Fitting a nanobody to the acidic helix of acyl carrier protein

A leucine marks this site on acyl carrier protein, right beside the serine that carries the protein's cofactor. It begins a stretch of helix where nonpolar side chains mix with acidic ones. The binder is a 116-residue nanobody, numbered sequentially along its chain rather than by an antibody scheme. All structures and binding effects here are model predictions, and experiments could show something different.

The target sequence is MEKTMEREEIIETIKGFLVEEFEVEEDLIEPNANLKETLDLDSLDYVDLVVIIESHFGFKVTAEDFTDIHTFEDFYNFVNNRLNG

The starting design is EVQLVESGGGLVQAGGSLRLFCAASGFTVSDYTIAWLRQAPGKRREWVALITKFGLLVYADSVKDRFTISRDNAKNTVSLQMNSLKPEDTAIYFCARRVIGRFDLWGQGTQVTVSS

This is the structural model for those sequences.
């Protein structure tokens, strides 16, 4: 079985952990919605997010990586590029 | 069973240094995010430093450049080097294990008192 993830699978994985672990309302997770405004994360939540991303996808994430991620679409593109690019 | 035990607290003059140790038993520290938190009298508990299982170090602004968190996997410990101590650093210091969204295991705490 191929180890790469389809974009749809990446999106479902991200939505899954945002809803389950961060208790985000699923209907607020729209591609063009602002990530920081929608999630309302504090500094510990960002650390948890970094940890859960590495756990699910296996690549390192830094706070610097998030400076250019504004929308959920940006987030999906970031993960897709790291896994498949 | 599983536990965290802090040590190294004490009385120190302002401007001095102190090193705290957090020893884990029943689990491996490098499998978790481990944090140091503190609680001053009459104040809520606040986090000050953490190290993720992947080695990312994060500090609260109030202690940045003065405190250094580190992990010794061979000894299964996390430590906190505290330099340039101020009276406002006086608190009970706790180490805690972080899971997503919460701390699920706490040590008993070690008192740090910084005299002026």
């Amino acid at each position: 079985m191929e180890k790469t993830m389809e974009r749809e699978e990446i999106i479902e994985t991200i939505k899954g952990f945002l809803v389950e672990e961060f208790e985000v309302e699923e209907d607020l997770i729209e591609p063009n919605a602002n990530l920081k405004e929608t999630l309302d994360l504090d500094s510990l939540d960002y650390v948890d997010l970094v940890v859960i991303i590495e756990s699910h996808f296996g690549f390192k994430v830094t706070a610097e990586d998030f400076t250019d991620i504004h929308t959920f679409e940006d987030f999906y593109n970031f993960v897709n590029n790291r896994l498949n690019g | 069973e599983v536990q965290l035990v802090e040590s190294g607290g004490g009385l120190v003059q302002a401007g001095g240094s102190l090193r705290l140790f957090c020893a884990a038993s029943g689990f491996t520290v490098s499998d978790y995010t481990i944090a140091w938190l503190r609680q001053a009298p009459g104040k809520r508990r606040e986090w000050v430093a953490l190290i993720t299982k992947f080695g990312l170090l994060v500090y609260a602004d109030s202690v940045k450049d003065r405190f250094t968190i580190s992990r010794d996997n061979a000894k299964n410990t996390v430590s906190l080097q505290m330099n340039s101590l101020k009276p406002e650093d006086t608190a009970i210091y706790f180490c805690a294990r972080r899971v997503i969204g919460r701390f699920d295991l706490w040590g008993q705490g070690t008192q740090v008192t910084v005299s002026s």

At the start, the binder's framework W47 and CDR3 residues R98 and F103 rest on that leucine, target L44. CDR2 lies along target V47, V51, E54 and S55, while CDR3 also reaches target E21, D48 and I52. Mutations always refer to the binder.

The first variant makes K53P and F54Y in CDR2. K53 hydrogen-bonds to target S55, and F54 lies against target V51 and E54. With both mutations in place, the binder is predicted to bind better, and this becomes the best design so far. P53 settles onto target V51, while Y54 stays against target E54 and hydrogen-bonds to its backbone, with a backbone hydrogen bond to target K60 as well. Proline may stiffen the loop and tyrosine may anchor it, but their shares cannot be separated.

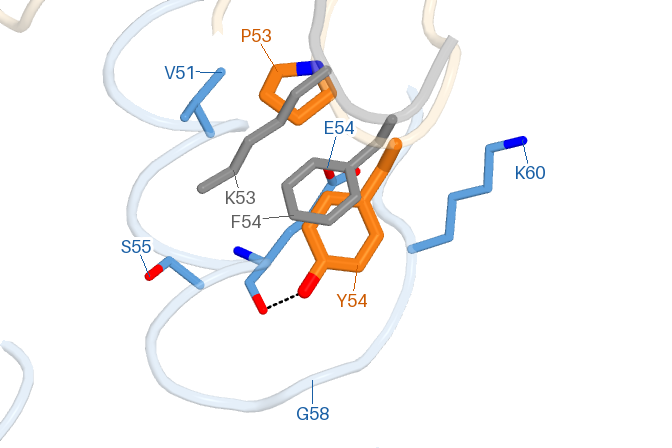
K53P and F54Y beside target V51, E54, S55 and K60, with old side chains in gray, new ones in orange and target residues in blue. In every panel, a dashed line is a polar contact in that particular model; the discussion ignores those that don't recur across predictions.

P53E replaces the proline resting on target V51. In terms of predicted binding, it is a step backward, so proline stays. The glutamate still reaches V51, but binder Y54 loses its hydrogen bond to the backbone of target E54. A looser loop and extra negative charge near an acidic helix are both plausible causes.

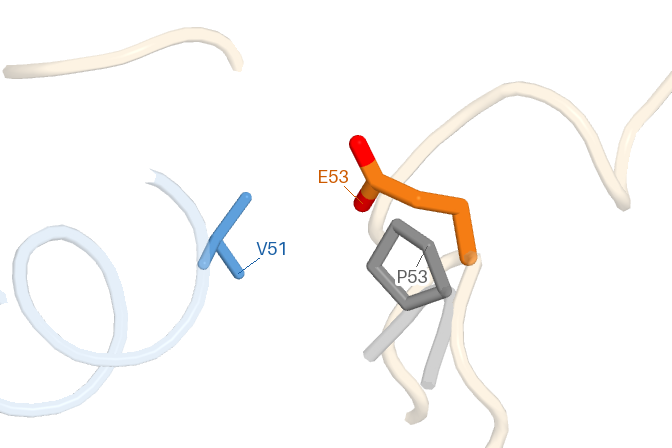
P53E beside target V51.

The next variant pairs T33P in CDR1 with Y54L. T33 only grazes target V47 and V51, whereas Y54 hydrogen-bonds with target E54 and K60. Predicted binding is impaired, and neither mutation is kept. P33 gains contact with V51, and L54 lies against E54 and K60 without the hydrogen bonds. Losing the aromatic ring may matter, though proline could also disturb CDR1.

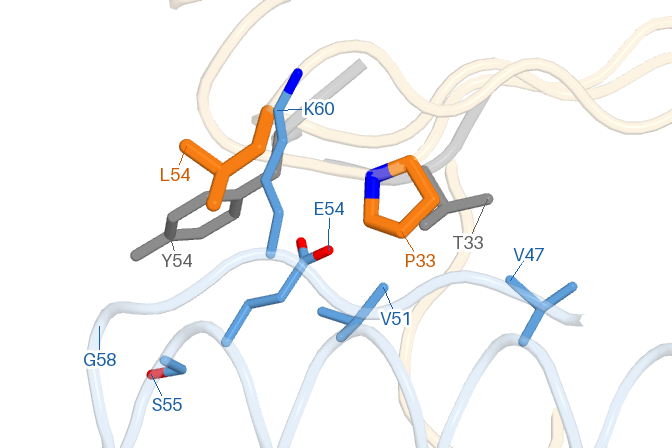
T33P and Y54L with target V47, V51, E54 and K60.

T52I, Y54G, R98H and V99K then come together. T52 contacts target V51, Y54 sits at target E54 and K60, R98 lies on target L44 and forms a salt bridge with D48, and V99 brushes D48. Modelled target engagement falls far below the best design so far, and the variant is dropped. No reliable binding arrangement emerges. Removing both the ring and the salt bridge probably weakens two separate parts of the interface, but no single mutation can be blamed.

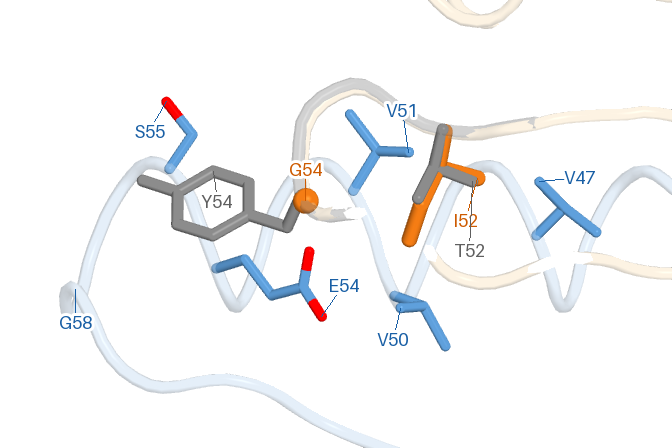
T52I and Y54G laid onto the earlier design's pose, near target V47, V50, V51 and E54.

Y54E alone changes the tyrosine that contacts target E54 and K60. With it in place, the binder is expected to bind worse, so tyrosine stays. The new glutamate lies close to the target's own E54, which suggests charge repulsion on top of the lost hydrogen bonds. A new contact between binder I100 and target F22 does not make up the difference.

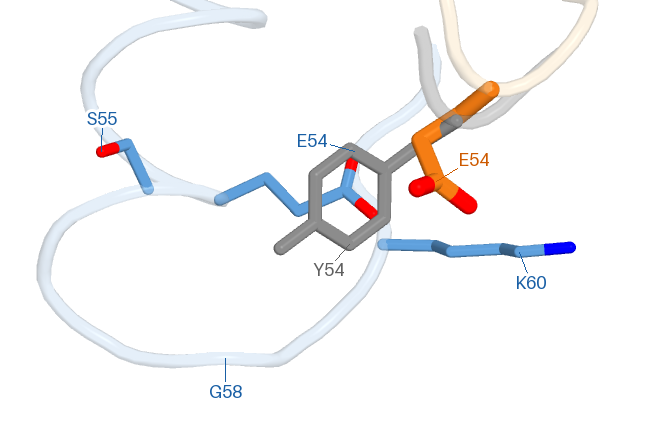
Y54E near target E54, S55 and K60.

Another variant combines Y54E, again replacing the ring at target E54 and K60, with L50F, whose leucine contacts target V47. For predicted binding this is a large step backward, and the pair is discarded. The model cannot place the binder with confidence. Since Y54E alone still gives a defined complex, the further damage points to L50F, perhaps because phenylalanine is too bulky against the helix.

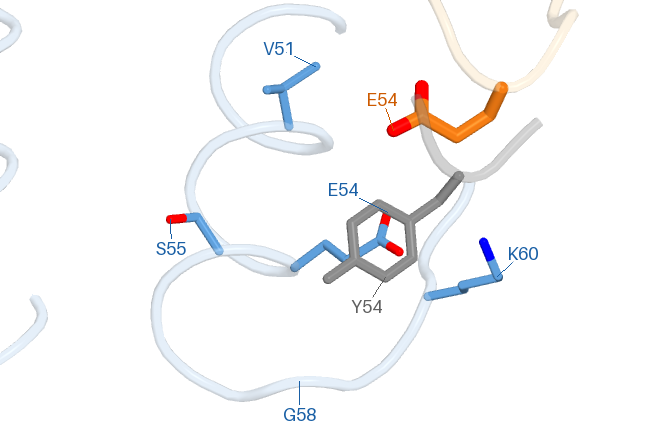
Y54E with target V51, E54 and K60.

V29I, T33N, P53L and Y54F span CDR1 and CDR2. V29 has no lasting target contact, T33 skims target V47 and V51, P53 rests on V51, and Y54 hydrogen-bonds with target E54 and K60. Computed binding is impaired, and the set is not kept. I29 stays clear of the target, N33 brushes D48 and V51, L53 keeps V51, and F54 contacts V51 and E54 without hydrogen bonds. Binder I100 gains target F22 while binder L50 leaves V47, suggesting a shift in seating whose cause is unclear.

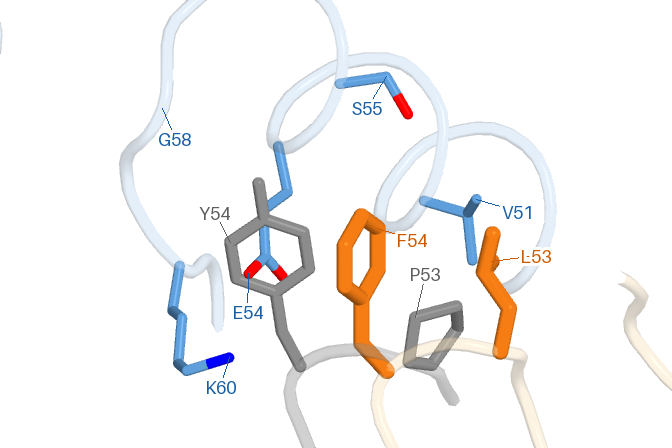
P53L and Y54F near target V51, E54 and K60.

Y54F next accompanies V99L, I100V and G101R in CDR3. Y54 sits at target E54 and K60, V99 grazes target D48, I100 contacts target E21 and D48, and G101 makes a backbone hydrogen bond to D48. Modelled engagement improves, and all four mutations enter the best design so far. R101 keeps that backbone bond, forms a salt bridge with target D45, lies against F22 and hydrogen-bonds to the backbone of L39 and D40. V100 contacts target E21 and F22, L99 remains marginal, and F54 rests on target E54 and S55. Arginine seems well suited here, since its positive tip can serve both a carboxylate and backbone carbonyls, though it is not tested alone.

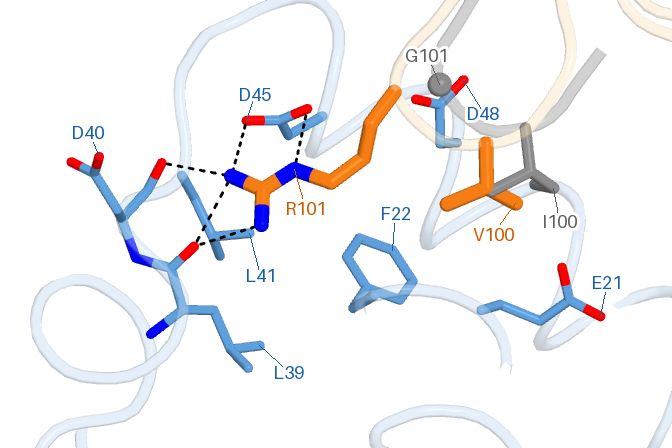
I100V and G101R among target E21, F22, L39, D40, D45 and D48.

V100I and R101G restore the original residues where V100 contacts target E21 and F22 and R101 reaches target F22, L39, D40, D45 and D48. With these reversals, the binder is predicted to bind worse, so valine and arginine stay. I100 adds contact with target D48 and I52, but G101 retains only the backbone bond to D48, and binder F54 trades target S55 for K60. The CDR3 pair therefore matters, most likely through the arginine's polar contacts.

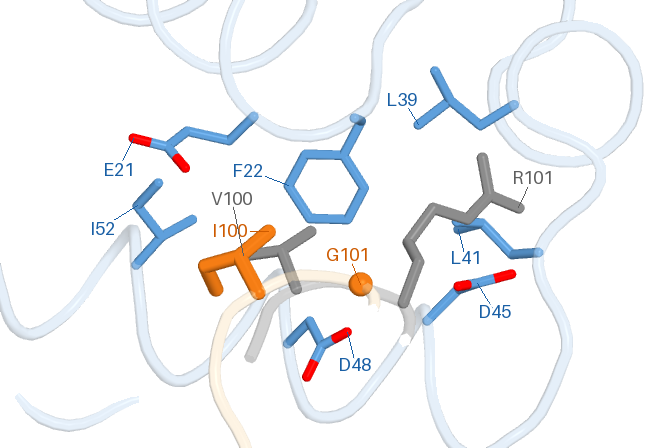
V100I and R101G with target E21, F22, D45, D48 and I52.

T33N alone replaces a threonine that just reaches target V51. In predicted binding it falls behind the best design so far and is dropped. Asparagine brushes target D48 and V51, and binder P53 loses its contact with V51. Threonine may help position CDR2 despite doing little at the interface itself.

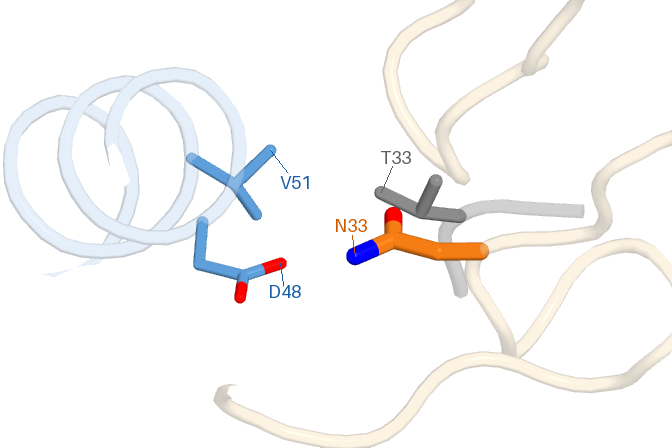
T33N beside target D48 and V51.

F54P replaces the ring lying on target E54 and S55. Binding is predicted to suffer, and phenylalanine stays. Proline keeps only the contact with E54. It probably covers too little surface, and consecutive prolines may also constrain the loop awkwardly.

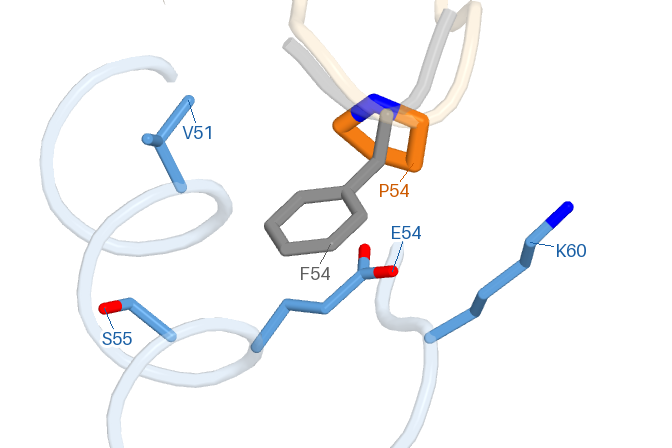
F54P near target V51, E54, S55 and K60.

T52V swaps a hydroxyl for a methyl group on a residue that contacts target V51. Computed engagement rises, making this the best design so far. V52 stays on V51, while binder F54 leaves target S55 and picks up V50 and K60. Valine has nearly the shape of threonine, so the gain probably comes from a better nonpolar match and the reseating of the nearby ring.

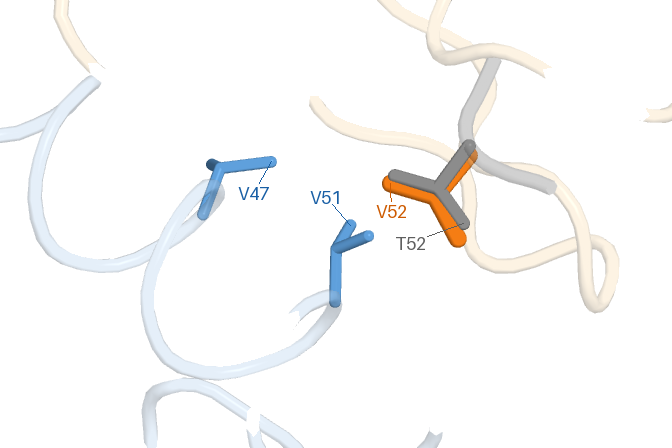
T52V beside target V47 and V51.

F54Y and R98N follow as a pair. F54 now contacts target V50, E54 and K60, and R98 lies on target L44 with salt bridges to D45 and D48. With both mutations, the binder is expected to bind far worse, and neither is kept. No dependable complex is found. Tyrosine was accommodated at position 54 earlier, so the likelier cause is asparagine, which lacks arginine's reach and charge.

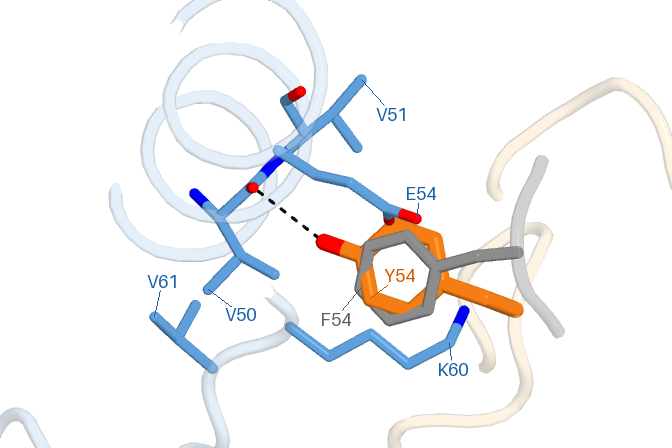
F54Y with target V50, V51, E54 and K60.

R98Y and L99I change the same arginine, at target L44, D45 and D48, and the leucine that grazes D48. Predicted binding takes a large step backward, and the variant is set aside. The binder's placement is again uncertain. Tyrosine could cover a leucine but cannot form salt bridges. Every variant lacking R98 fares similarly, which suggests it is an anchor, although each carries other mutations.

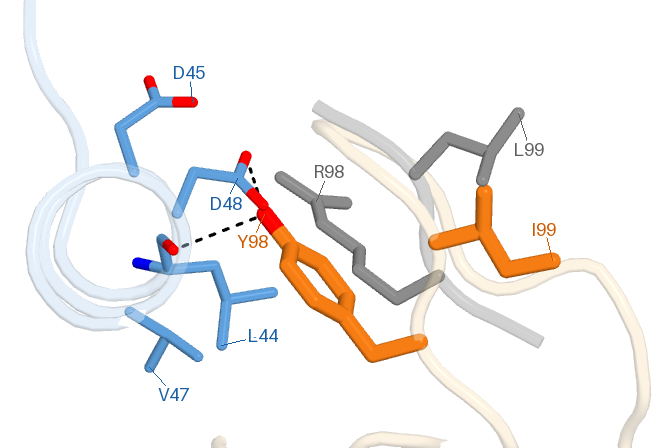
R98Y and L99I near target L44, D45, V47 and D48.

The next variant makes V29I, T33H, V52T and L99V. V29 lacks steady target contact, T33 skims target V51, V52 rests on V51, and L99 brushes target D48. Modelled binding is severely impaired, and none is carried forward. H33 and T52 both contact V51, while I29 and V99 remain peripheral. Binder L50, P53 and F54 lose target L44, V51 and V50, respectively. Undoing T52V probably contributes, and histidine may crowd CDR2 away from the helix.

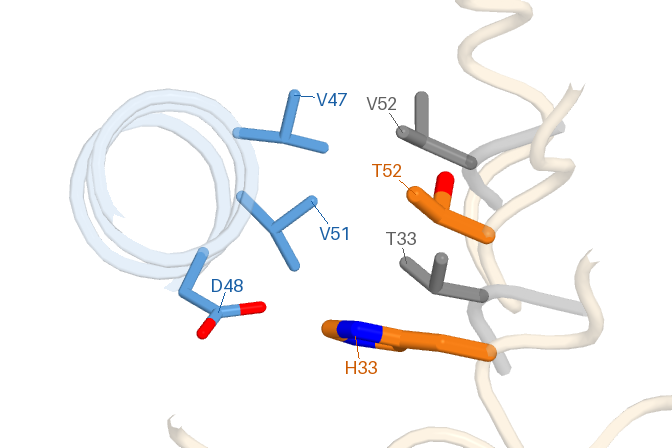
T33H and V52T near target V47, D48 and V51.

F54D and L56E put acids into CDR2, where F54 contacts target V50, E54 and K60 and L56 lightly touches target V50 and V61. Predicted engagement is reduced, so the existing residues stay. D54 forms a salt bridge with K60, but sits near the like charge of target E54 and loses V50. E56 only grazes V61. Repulsion and lost nonpolar contact seem to outweigh the salt bridge.

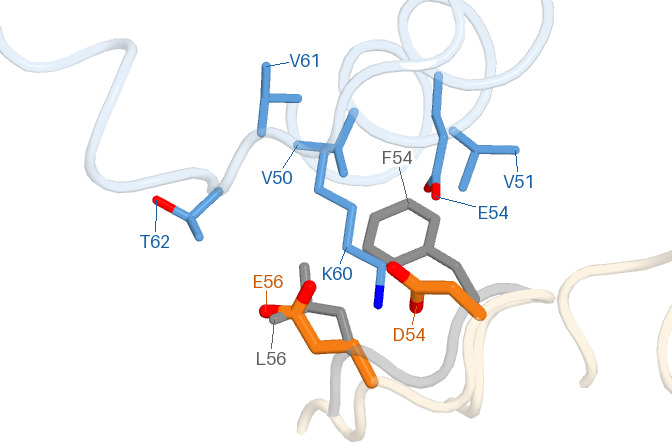
F54D and L56E with target V50, E54, K60 and V61.

L56I and L99N alter two residues at the rim, L56 near target V50 and V61 and L99 near target D48. With these in place, the binder is predicted to bind worse, and they are not kept. I56 grazes only V61 and N99 brushes target E21, while binder F54 gains target V51 and V100 gains D48. These contacts do not explain the loss.

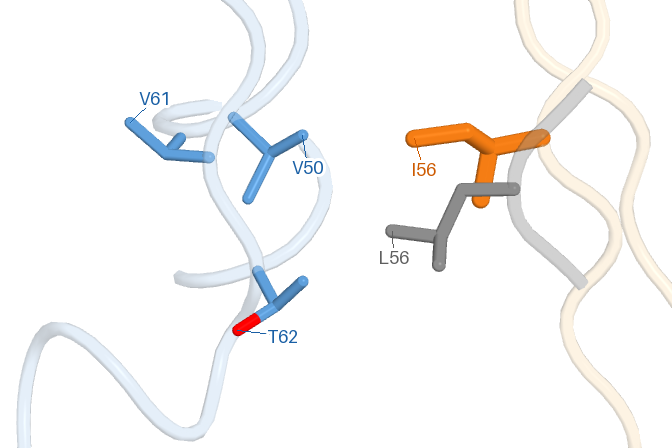
L56I near target V50, V61 and T62.

The best design overall is the variant that adds T52V. It carries T52V, K53P, V99L, I100V and G101R, with position 54 back at its original phenylalanine. It is predicted to bind far better than the start, with moderate confidence in the modelled interface.

Its sequence is EVQLVESGGGLVQAGGSLRLFCAASGFTVSDYTIAWLRQAPGKRREWVALIVPFGLLVYADSVKDRFTISRDNAKNTVSLQMNSLKPEDTAIYFCARRLVRRFDLWGQGTQVTVSS

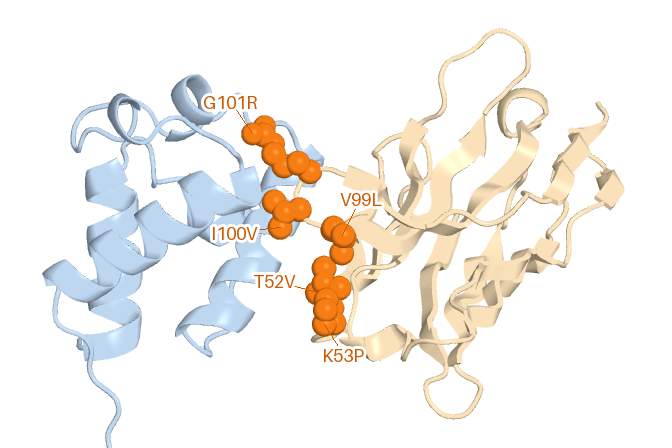
The final complex, with the target in pale blue, the binder in pale orange and side chains that differ from the start as orange spheres.

The predictions favor a binder that covers this target's nonpolar helix face and meets its aspartates with positive charge. Binder W47, L50, R98 and F103 gather around target L44, with V58 on target V47. Arginine is preferred at 98 for target D45 and D48, and at 101 for D45 and the backbone of F22, L39 and D40, alongside a compact V100 against target E21 and F22. In CDR2, the models favor valine at 52 and proline at 53 over target V51, and an aromatic ring at 54 near target E54 and K60, with no need for a hydroxyl in the final design. They disfavor acids in CDR2, replacement of either arginine and, more tentatively, extra bulk at 50. Lightly contacting positions also deserve care, particularly 33, where no variant replacing threonine is predicted to improve binding.